Mutating an antibody Fv against an ATP synthase alpha subunit domain

Helices and loops that mix greasy side chains with charges and exposed backbone pose a chemical problem: a binder has to bury nonpolar surface without stranding polar groups. The target here was an ATP synthase alpha subunit C-terminal domain-containing protein from leotiomyceta, possibly just one domain of it. All structures and binding effects described here were computed, not measured.

Target sequence: MAVSDMVPLIFAGVNGLLDTIPVNKILSWEADLLAHLKSSHPEIQQTIEKEGQVSKETEAKLKETIVAFNKSFSA

Starting Fv: VH: EVQLVESGGGLVQPGGSLRLSCAASGFTPSIYLQHWVRQAPGKGLEWVAEFFNILSGEYYADSVKGRFTISADTSKNTAYLQMNSLRAEDTAVYYCARIPGFTPSAYGFLLKEYWGQGTLVTVSS VL: DIQMTQSPSSLSASVGDRVTITCRASQSISNALAWYQQKPGKAPKLLIYSASYLQSGVPSRFSGSRSGTDFTLTISSLQPEDFATYYCQQTRFHPRTFGQGTKVEIK

Backbone model:
Amino acid sequence: MAVSDMVPLIFAGVNGLLDTIPVNKILSWEADLLAHLKSSHPEIQQTIEKEGQVSKETEAKLKETIVAFNKSFSA
Amino acid sequence: EVQLVESGGGLVQPGGSLRLSCAASGFTPSIYLQHWVRQAPGKGLEWVAEFFNILSGEYYADSVKGRFTISADTSKNTAYLQMNSLRAEDTAVYYCARIPGFTPSAYGFLLKEYWGQGTLVTVSS
Amino acid sequence: DIQMTQSPSSLSASVGDRVTITCRASQSISNALAWYQQKPGKAPKLLIYSASYLQSGVPSRFSGSRSGTDFTLTISSLQPEDFATYYCQQTRFHPRTFGQGTKVEIK
């Protein structure tokens, strides 16, 4: 698993963004979020890979993206 | 075998400074959550500070904010807690802990915590 | 900040007893609740994460549950090695507050 795949998932866990996701659905949540990032927000992962660090700007975008994704995932 | 070893504790006067170190050996993940927890003698656990080594955010308990700084030196696989303007109420055993960032599934990131043995900080005139 | 109110503060029990420790959060923390065991002179040991998930290597006599903002750690049949202090910690928000602890003593 690439760094750019791990960081969004770990970010969600550390920042409490998984609270609405049932534990038995976390595997599918992980796969679906990564697919969503690759298709709709590839710039986020590209920036993480290029820079090897996550700026406050990228963290804010990542949080916003995950929160929005979780609403559709839970619906 | 992963081991975390705290060092840098000791006796210090109020208003003084100490830097605690948390050296990791056998720890190979390059992405991790680093945090510090303290325990005053005969008291419960208090979360002190954390950072995620690839993210920008550092977080502190209100009781230490502005006085303590958490940091790391990745080349030495070592984390630090710089403690300034120490007070008697900072007297505690300080534990470092680390959660590796690897697989993010239900089994991965949140499942394994490594803890050091603790280092005693005594703030007394 | 989230206050975690843990009860009881201490209890006495015999080997084989069923032991229940509760923790109440001052607001919703979803499932972001960990349980720790600590023995004198030792670092805390994670037992339960995400309210109900058993950490690797922890005996199955330990279990956790959630009802709203109330969380329960249960030891189904207390063993001699389970005499320790237990803490809950909420992990949803900063600061990551601990409960006050529950000391489990031999009767």

H: and L: mark the binder's heavy and light chains, each numbered sequentially, and residues without a prefix belong to the target. Every step was made from and compared with the baseline, the best design up to then. The starting Fv had no reliable predicted pose.

The first step, H:S56L + H:A106V, ranked about level with the baseline. Larger nonpolar side chains in CDR-H2 and CDR-H3 left the pose unresolved, and neither was kept.

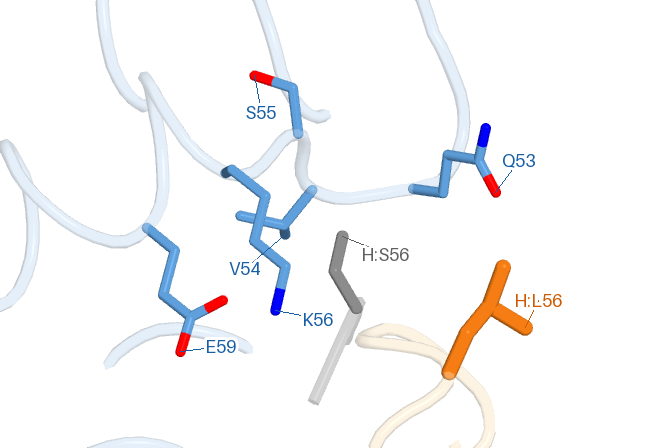
H:S56L with target Gln53, Val54, Ser55, Lys56 and Glu59, showing the old side chain in gray, the new in orange and the target in blue. Here and below, any dashes link polar atoms that lie close in one sampled model; the discussion ignores those that don't recur across predictions.

For H:P104V + H:F109P, the predicted effect was neutral. Removing one proline from CDR-H3 and adding another probably altered the loop's shape preferences, but no dependable pose emerged and the baseline stood.

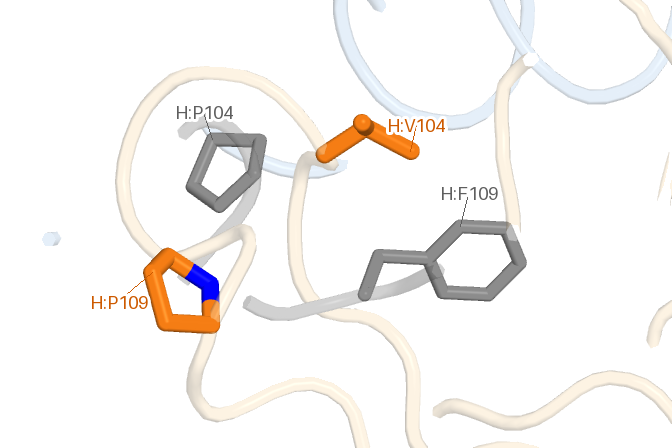
H:P104V + H:F109P, with the old binder overlaid on the new pose and no target residue near enough to draw.

H:F102Y scored much like the baseline. The tyrosine in CDR-H3 lay against Met1, Met6 and Ile10, whereas the phenylalanine design could not be placed reliably. These contacts brought no clear advantage, and the mutation was set aside.

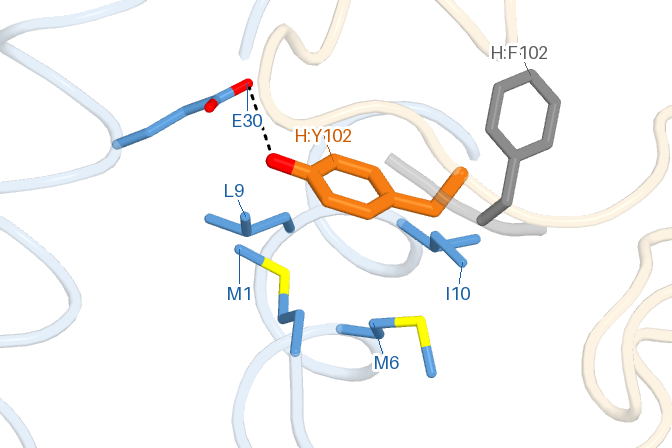
H:F102Y with target Met1, Met6, Leu9, Ile10 and Glu30.

H:N53G + L:R92S was inferior by the score. It removed an amide from CDR-H2 and a positive charge from CDR-L3. With the pose uncertain before and after, contacts could not explain the decline.

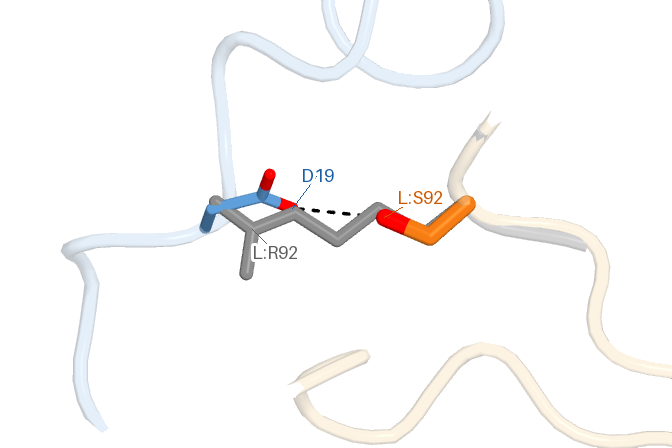
L:R92S with target Asp19, the old binder overlaid on the new pose.

H:P104G + L:S50E left the ranking essentially unchanged. Neither the flexible glycine in CDR-H3 nor the acid in CDR-L2 held a consistent contact with the target, and both were dropped.

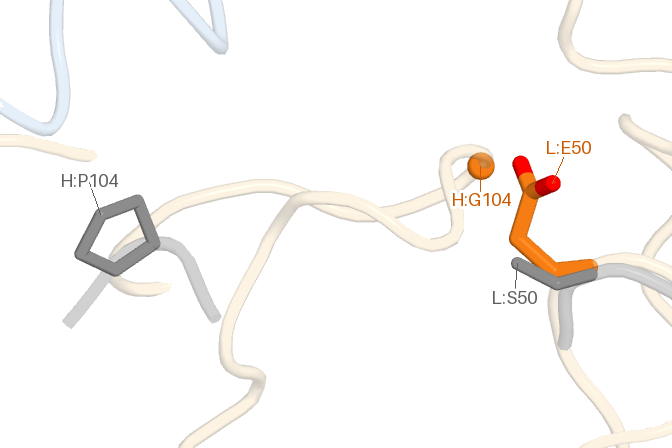
H:P104G + L:S50E, with the old binder overlaid on the new pose and no target residue in drawing range.

With H:F109Y, the predicted effect was again neutral. The added hydroxyl in CDR-H3 found no lasting partner on the target, so the starting Fv remained the baseline.

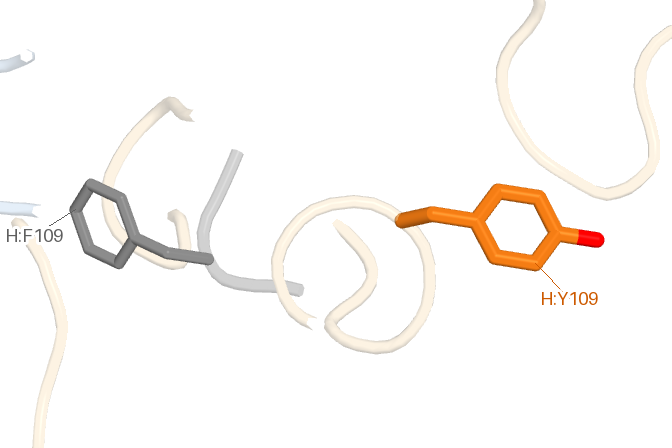
H:F109Y, with the old binder overlaid on the new pose and no target residue close enough to show.

H:L55F ranked better and became the baseline. Where the leucine design had lacked a credible pose, this CDR-H2 phenylalanine nestled against Val7, Phe11, Val54 and Glu59. A broad, rigid ring plausibly covered that mostly nonpolar patch more fully than leucine could, giving the Fv an anchor.

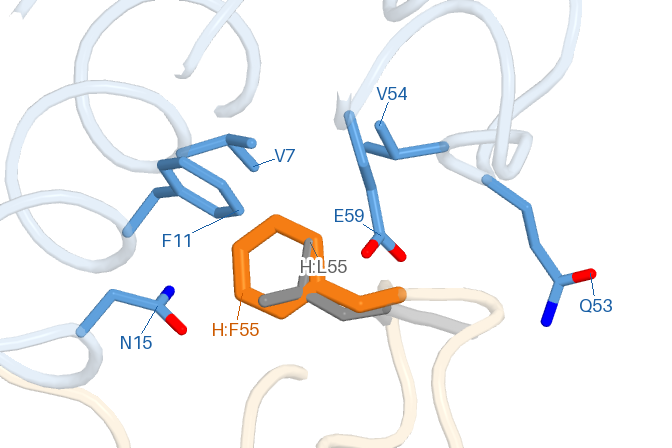
H:L55F with target Val7, Phe11, Asn15, Gln53, Val54 and Glu59.

H:F55N + L:S30V was less likely to bind, by the model. The ring's packing and a faint touch between L:Ser30 of CDR-L1 and Asp19 gave way to an uncertain pose. A small polar amide seemed a poor match for the nonpolar patch, although the two mutations were not separated.

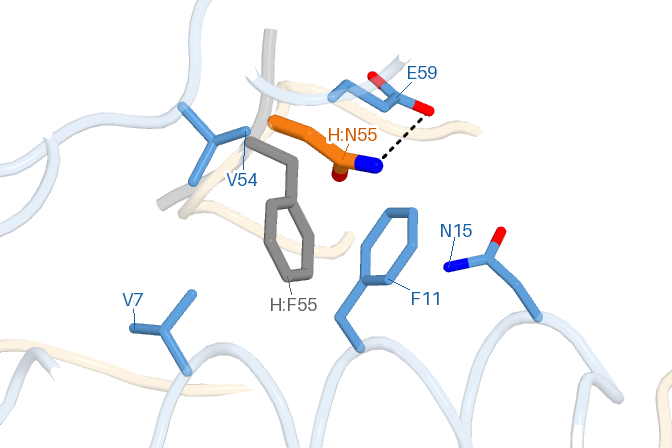
H:F55N with target Val7, Phe11, Asn15, Val54 and Glu59.

The predicted effect of H:F102Y + H:P104K was negative. The aromatic residue traded a graze of Ile10 for packing on Met6, and H:Phe109 reached Ile10. However, H:Pro104 had rested on Leu9 and Leu18, while the lysine found no stable partner. H:Ser56 also lost Ser55 and its hydrogen bond to Glu59, and L:Arg92 left Gly16. The losses apparently outweighed the gains.

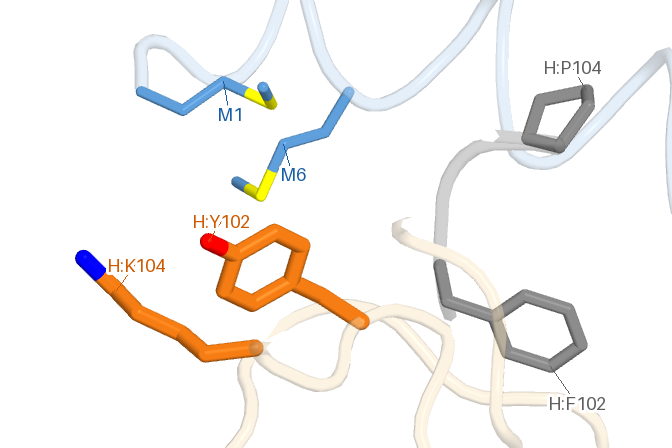
H:F102Y + H:P104K with target Met1 and Met6, the old binder overlaid on the new pose.

H:T103I ranked worse. The CDR-H3 threonine had packed on Leu9, but isoleucine only brushed Met1, Met6, Leu9 and Glu30. Next door, H:Pro104 lost Leu18 and H:Ser105 lost its backbone hydrogen bond to Glu30. The bulkier side chain may have unseated the loop, which new contacts from L:Ser30 to Asp19 and L:Tyr53 to Val23 did not make up for.

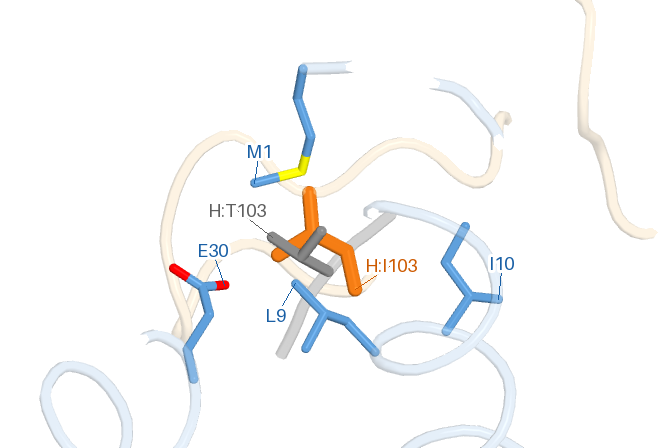
H:T103I with target Met1, Leu9, Ile10 and Glu30.

H:G101L + L:F93P was superior by the score, and both mutations were carried forward. Glycine in CDR-H3 had scarcely reached Ile10, whereas leucine packed against it. H:Phe55 gained Ile10 too, while H:Phe52 lost it and H:Ile54 lost Val7. Position L:93 in CDR-L3 had no persistent target contact either way. Better burial of Ile10 was a plausible cause, but an indirect contribution from the proline could not be excluded.

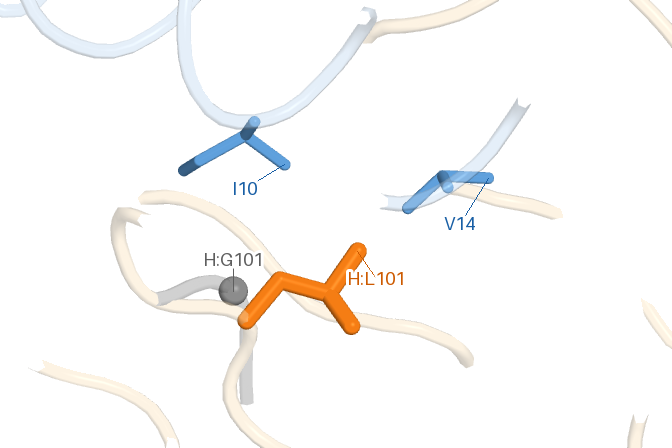
H:G101L with target Ile10 and Val14.

H:S105F lowered the predicted likelihood of binding. The serine had lain against Leu27 and hydrogen-bonded to Glu30 through both its side chain and backbone. Phenylalanine kept none of this, and H:Pro104 slipped off Leu18. A small hydroxyl evidently suited the carboxylate better than a large ring unable to donate a hydrogen bond.

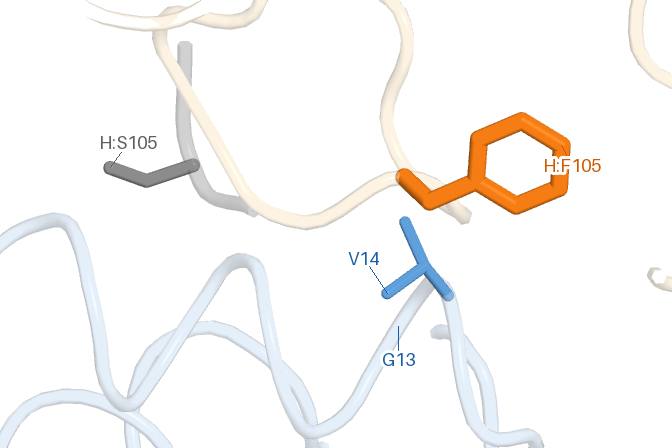
H:S105F with target Gly13 and Val14, the old binder overlaid on the new pose.

H:F55H + H:F102W ranked far worse. H:Phe55 had covered Val7, Ile10, Phe11 and Val54, and H:Phe102 had skimmed Ile10, but the mutant could not be placed with confidence. Histidine may have been too polar for the patch, or tryptophan too bulky; the pair did not distinguish these possibilities.

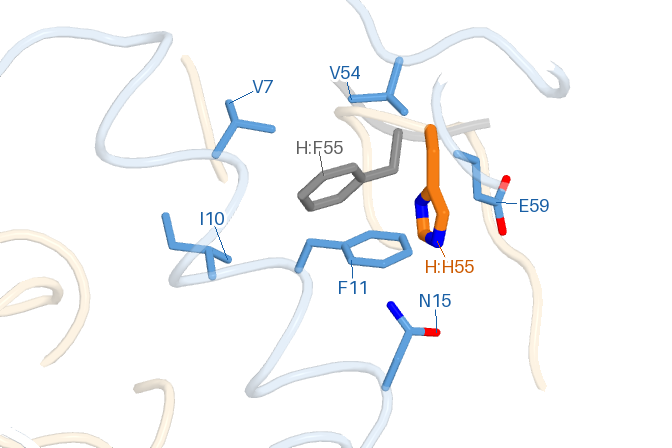
H:F55H with target Val7, Ile10, Phe11, Asn15, Val54 and Glu59.

On this baseline, H:F102Y alone had a positive predicted effect and was retained. Tyrosine only grazed Ile10, just as phenylalanine had, so the contacts did not account for the gain. The same mutation had been neutral in the starting Fv, suggesting that its value depended on the surrounding design.

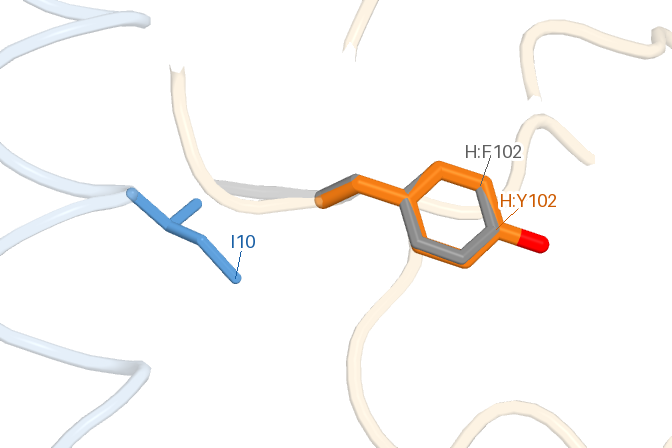
H:F102Y with target Ile10.

H:P104K by itself was far inferior by the score. Lysine reached Met1 in place of the proline's Leu9 and Leu18, and the pose moved. H:Thr103 lost Met6 and Leu9, and H:Ser105 lost Leu27, although H:Phe55 gained Glu59 and the H:Ala106 backbone hydrogen-bonded to Glu30. In this docked setting, proline probably supplied both a compact nonpolar surface and a loop shape that positioned its neighbors.

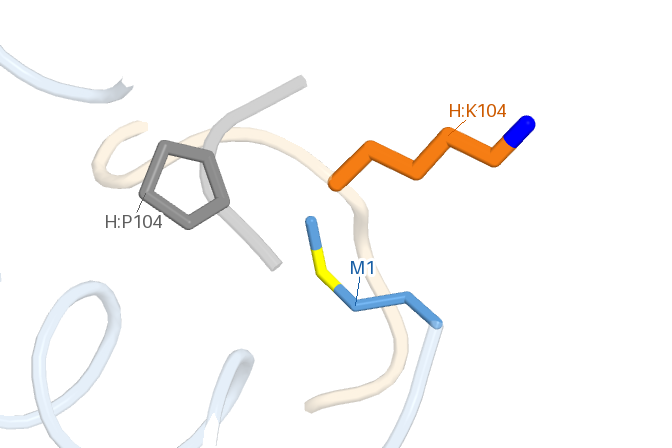
H:P104K with target Met1, the old binder overlaid on the new pose.

By the model, H:Y107L + L:A32Y was much less likely to bind. Neither original residue had engaged the target consistently. Now the CDR-H3 leucine met Leu27, the CDR-L1 tyrosine met Gly16, and H:Phe55 gained Glu59. Yet H:Ser56 lost hydrogen bonds to the backbones of Val54 and Lys56, and H:Leu101 lost Val14. The new packing seemed to come at the expense of more valuable contacts.

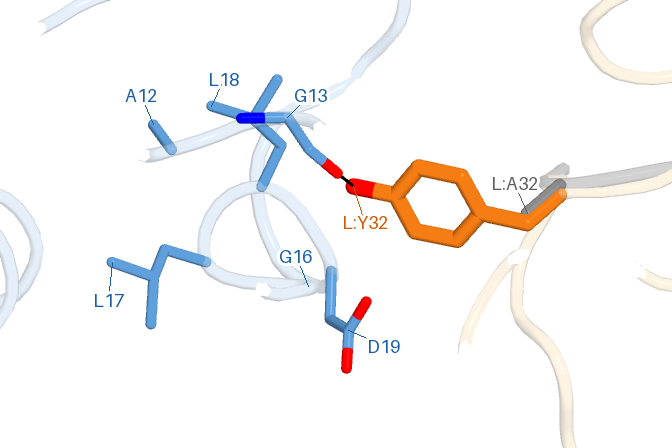
L:A32Y with target Ala12, Gly13, Gly16, Leu17, Leu18 and Asp19, the old binder overlaid on the new pose.

H:G57K ranked worse. The CDR-H2 glycine had made no regular contact, and lysine formed a salt bridge with Glu59, but the pose shifted. H:Ile31 moved from Ile10 to Val3, H:Phe52 gained Ile10 and H:Ile54 gained Val7. Meanwhile H:Phe55 lost Ile10, and H:Ser56 lost its backbone pairing with Val54. The charge pair apparently did not repay that rearrangement.

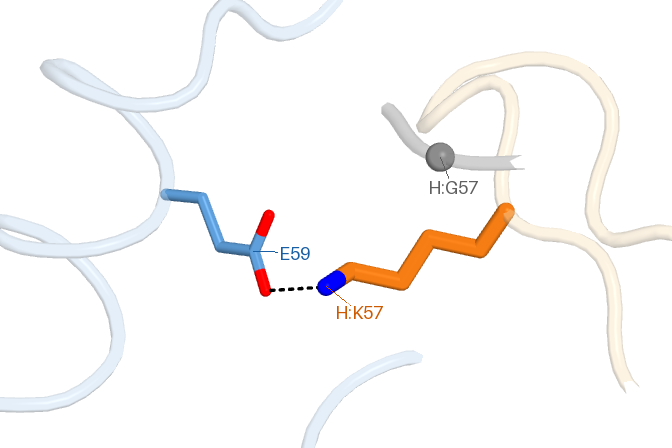
H:G57K with target Glu59.

The best design overall carried H:L55F + H:G101L + H:F102Y + L:F93P. It ranked far better than the start, with a moderately confident predicted interface.

Final Fv: VH: EVQLVESGGGLVQPGGSLRLSCAASGFTPSIYLQHWVRQAPGKGLEWVAEFFNIFSGEYYADSVKGRFTISADTSKNTAYLQMNSLRAEDTAVYYCARIPLYTPSAYGFLLKEYWGQGTLVTVSS VL: DIQMTQSPSSLSASVGDRVTITCRASQSISNALAWYQQKPGKAPKLLIYSASYLQSGVPSRFSGSRSGTDFTLTISSLQPEDFATYYCQQTRPHPRTFGQGTKVEIK

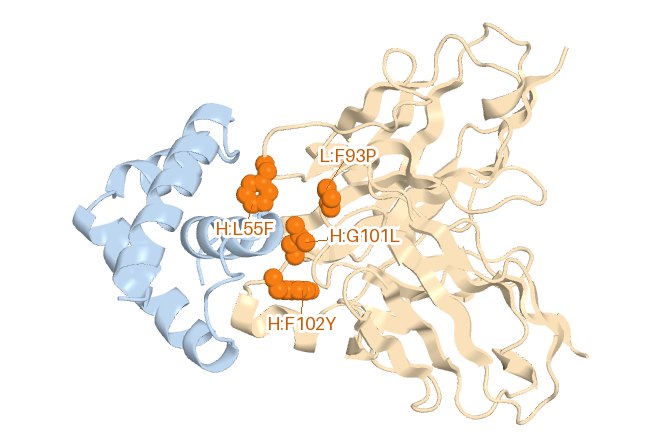
The final complex, with the target pale blue, the binder pale orange and side chains that differ from the start as orange spheres.

For this target, the predictions favored nonpolar cover of the helical face around Ile10, mostly from the heavy chain. Phenylalanine at H:55 spanned Val7, Ile10, Phe11 and Val54. Aliphatic H:Leu101 covered Ile10 and Val14, joined by H:Ile31 on Met6 and Ile10 and by H:Phe52 on Val14. Compact side chains suited the middle of CDR-H3, with H:Thr103 on Met6 and Leu9 and H:Pro104 on Leu9 and Leu18. Tyrosine was preferred at H:102, for reasons the contacts left open.

Around that core, the model favored well-placed polar groups. The backbones of H:Ile54 and H:Ser56 paired with Val54, and H:Asn53 made a backbone hydrogen bond to Gln53. Small hydroxyl side chains served at H:56, which also bonded to Lys56 and Glu59, and at H:105, facing Glu30. Positive L:Arg92 paired with Asp19. The predictions argued against extra bulk at H:103 or H:105, lysine at H:57 or H:104 and, less cleanly, polar residues at H:55. New contacts did not pay when they displaced the core packing or the CDR-H2 backbone pairing.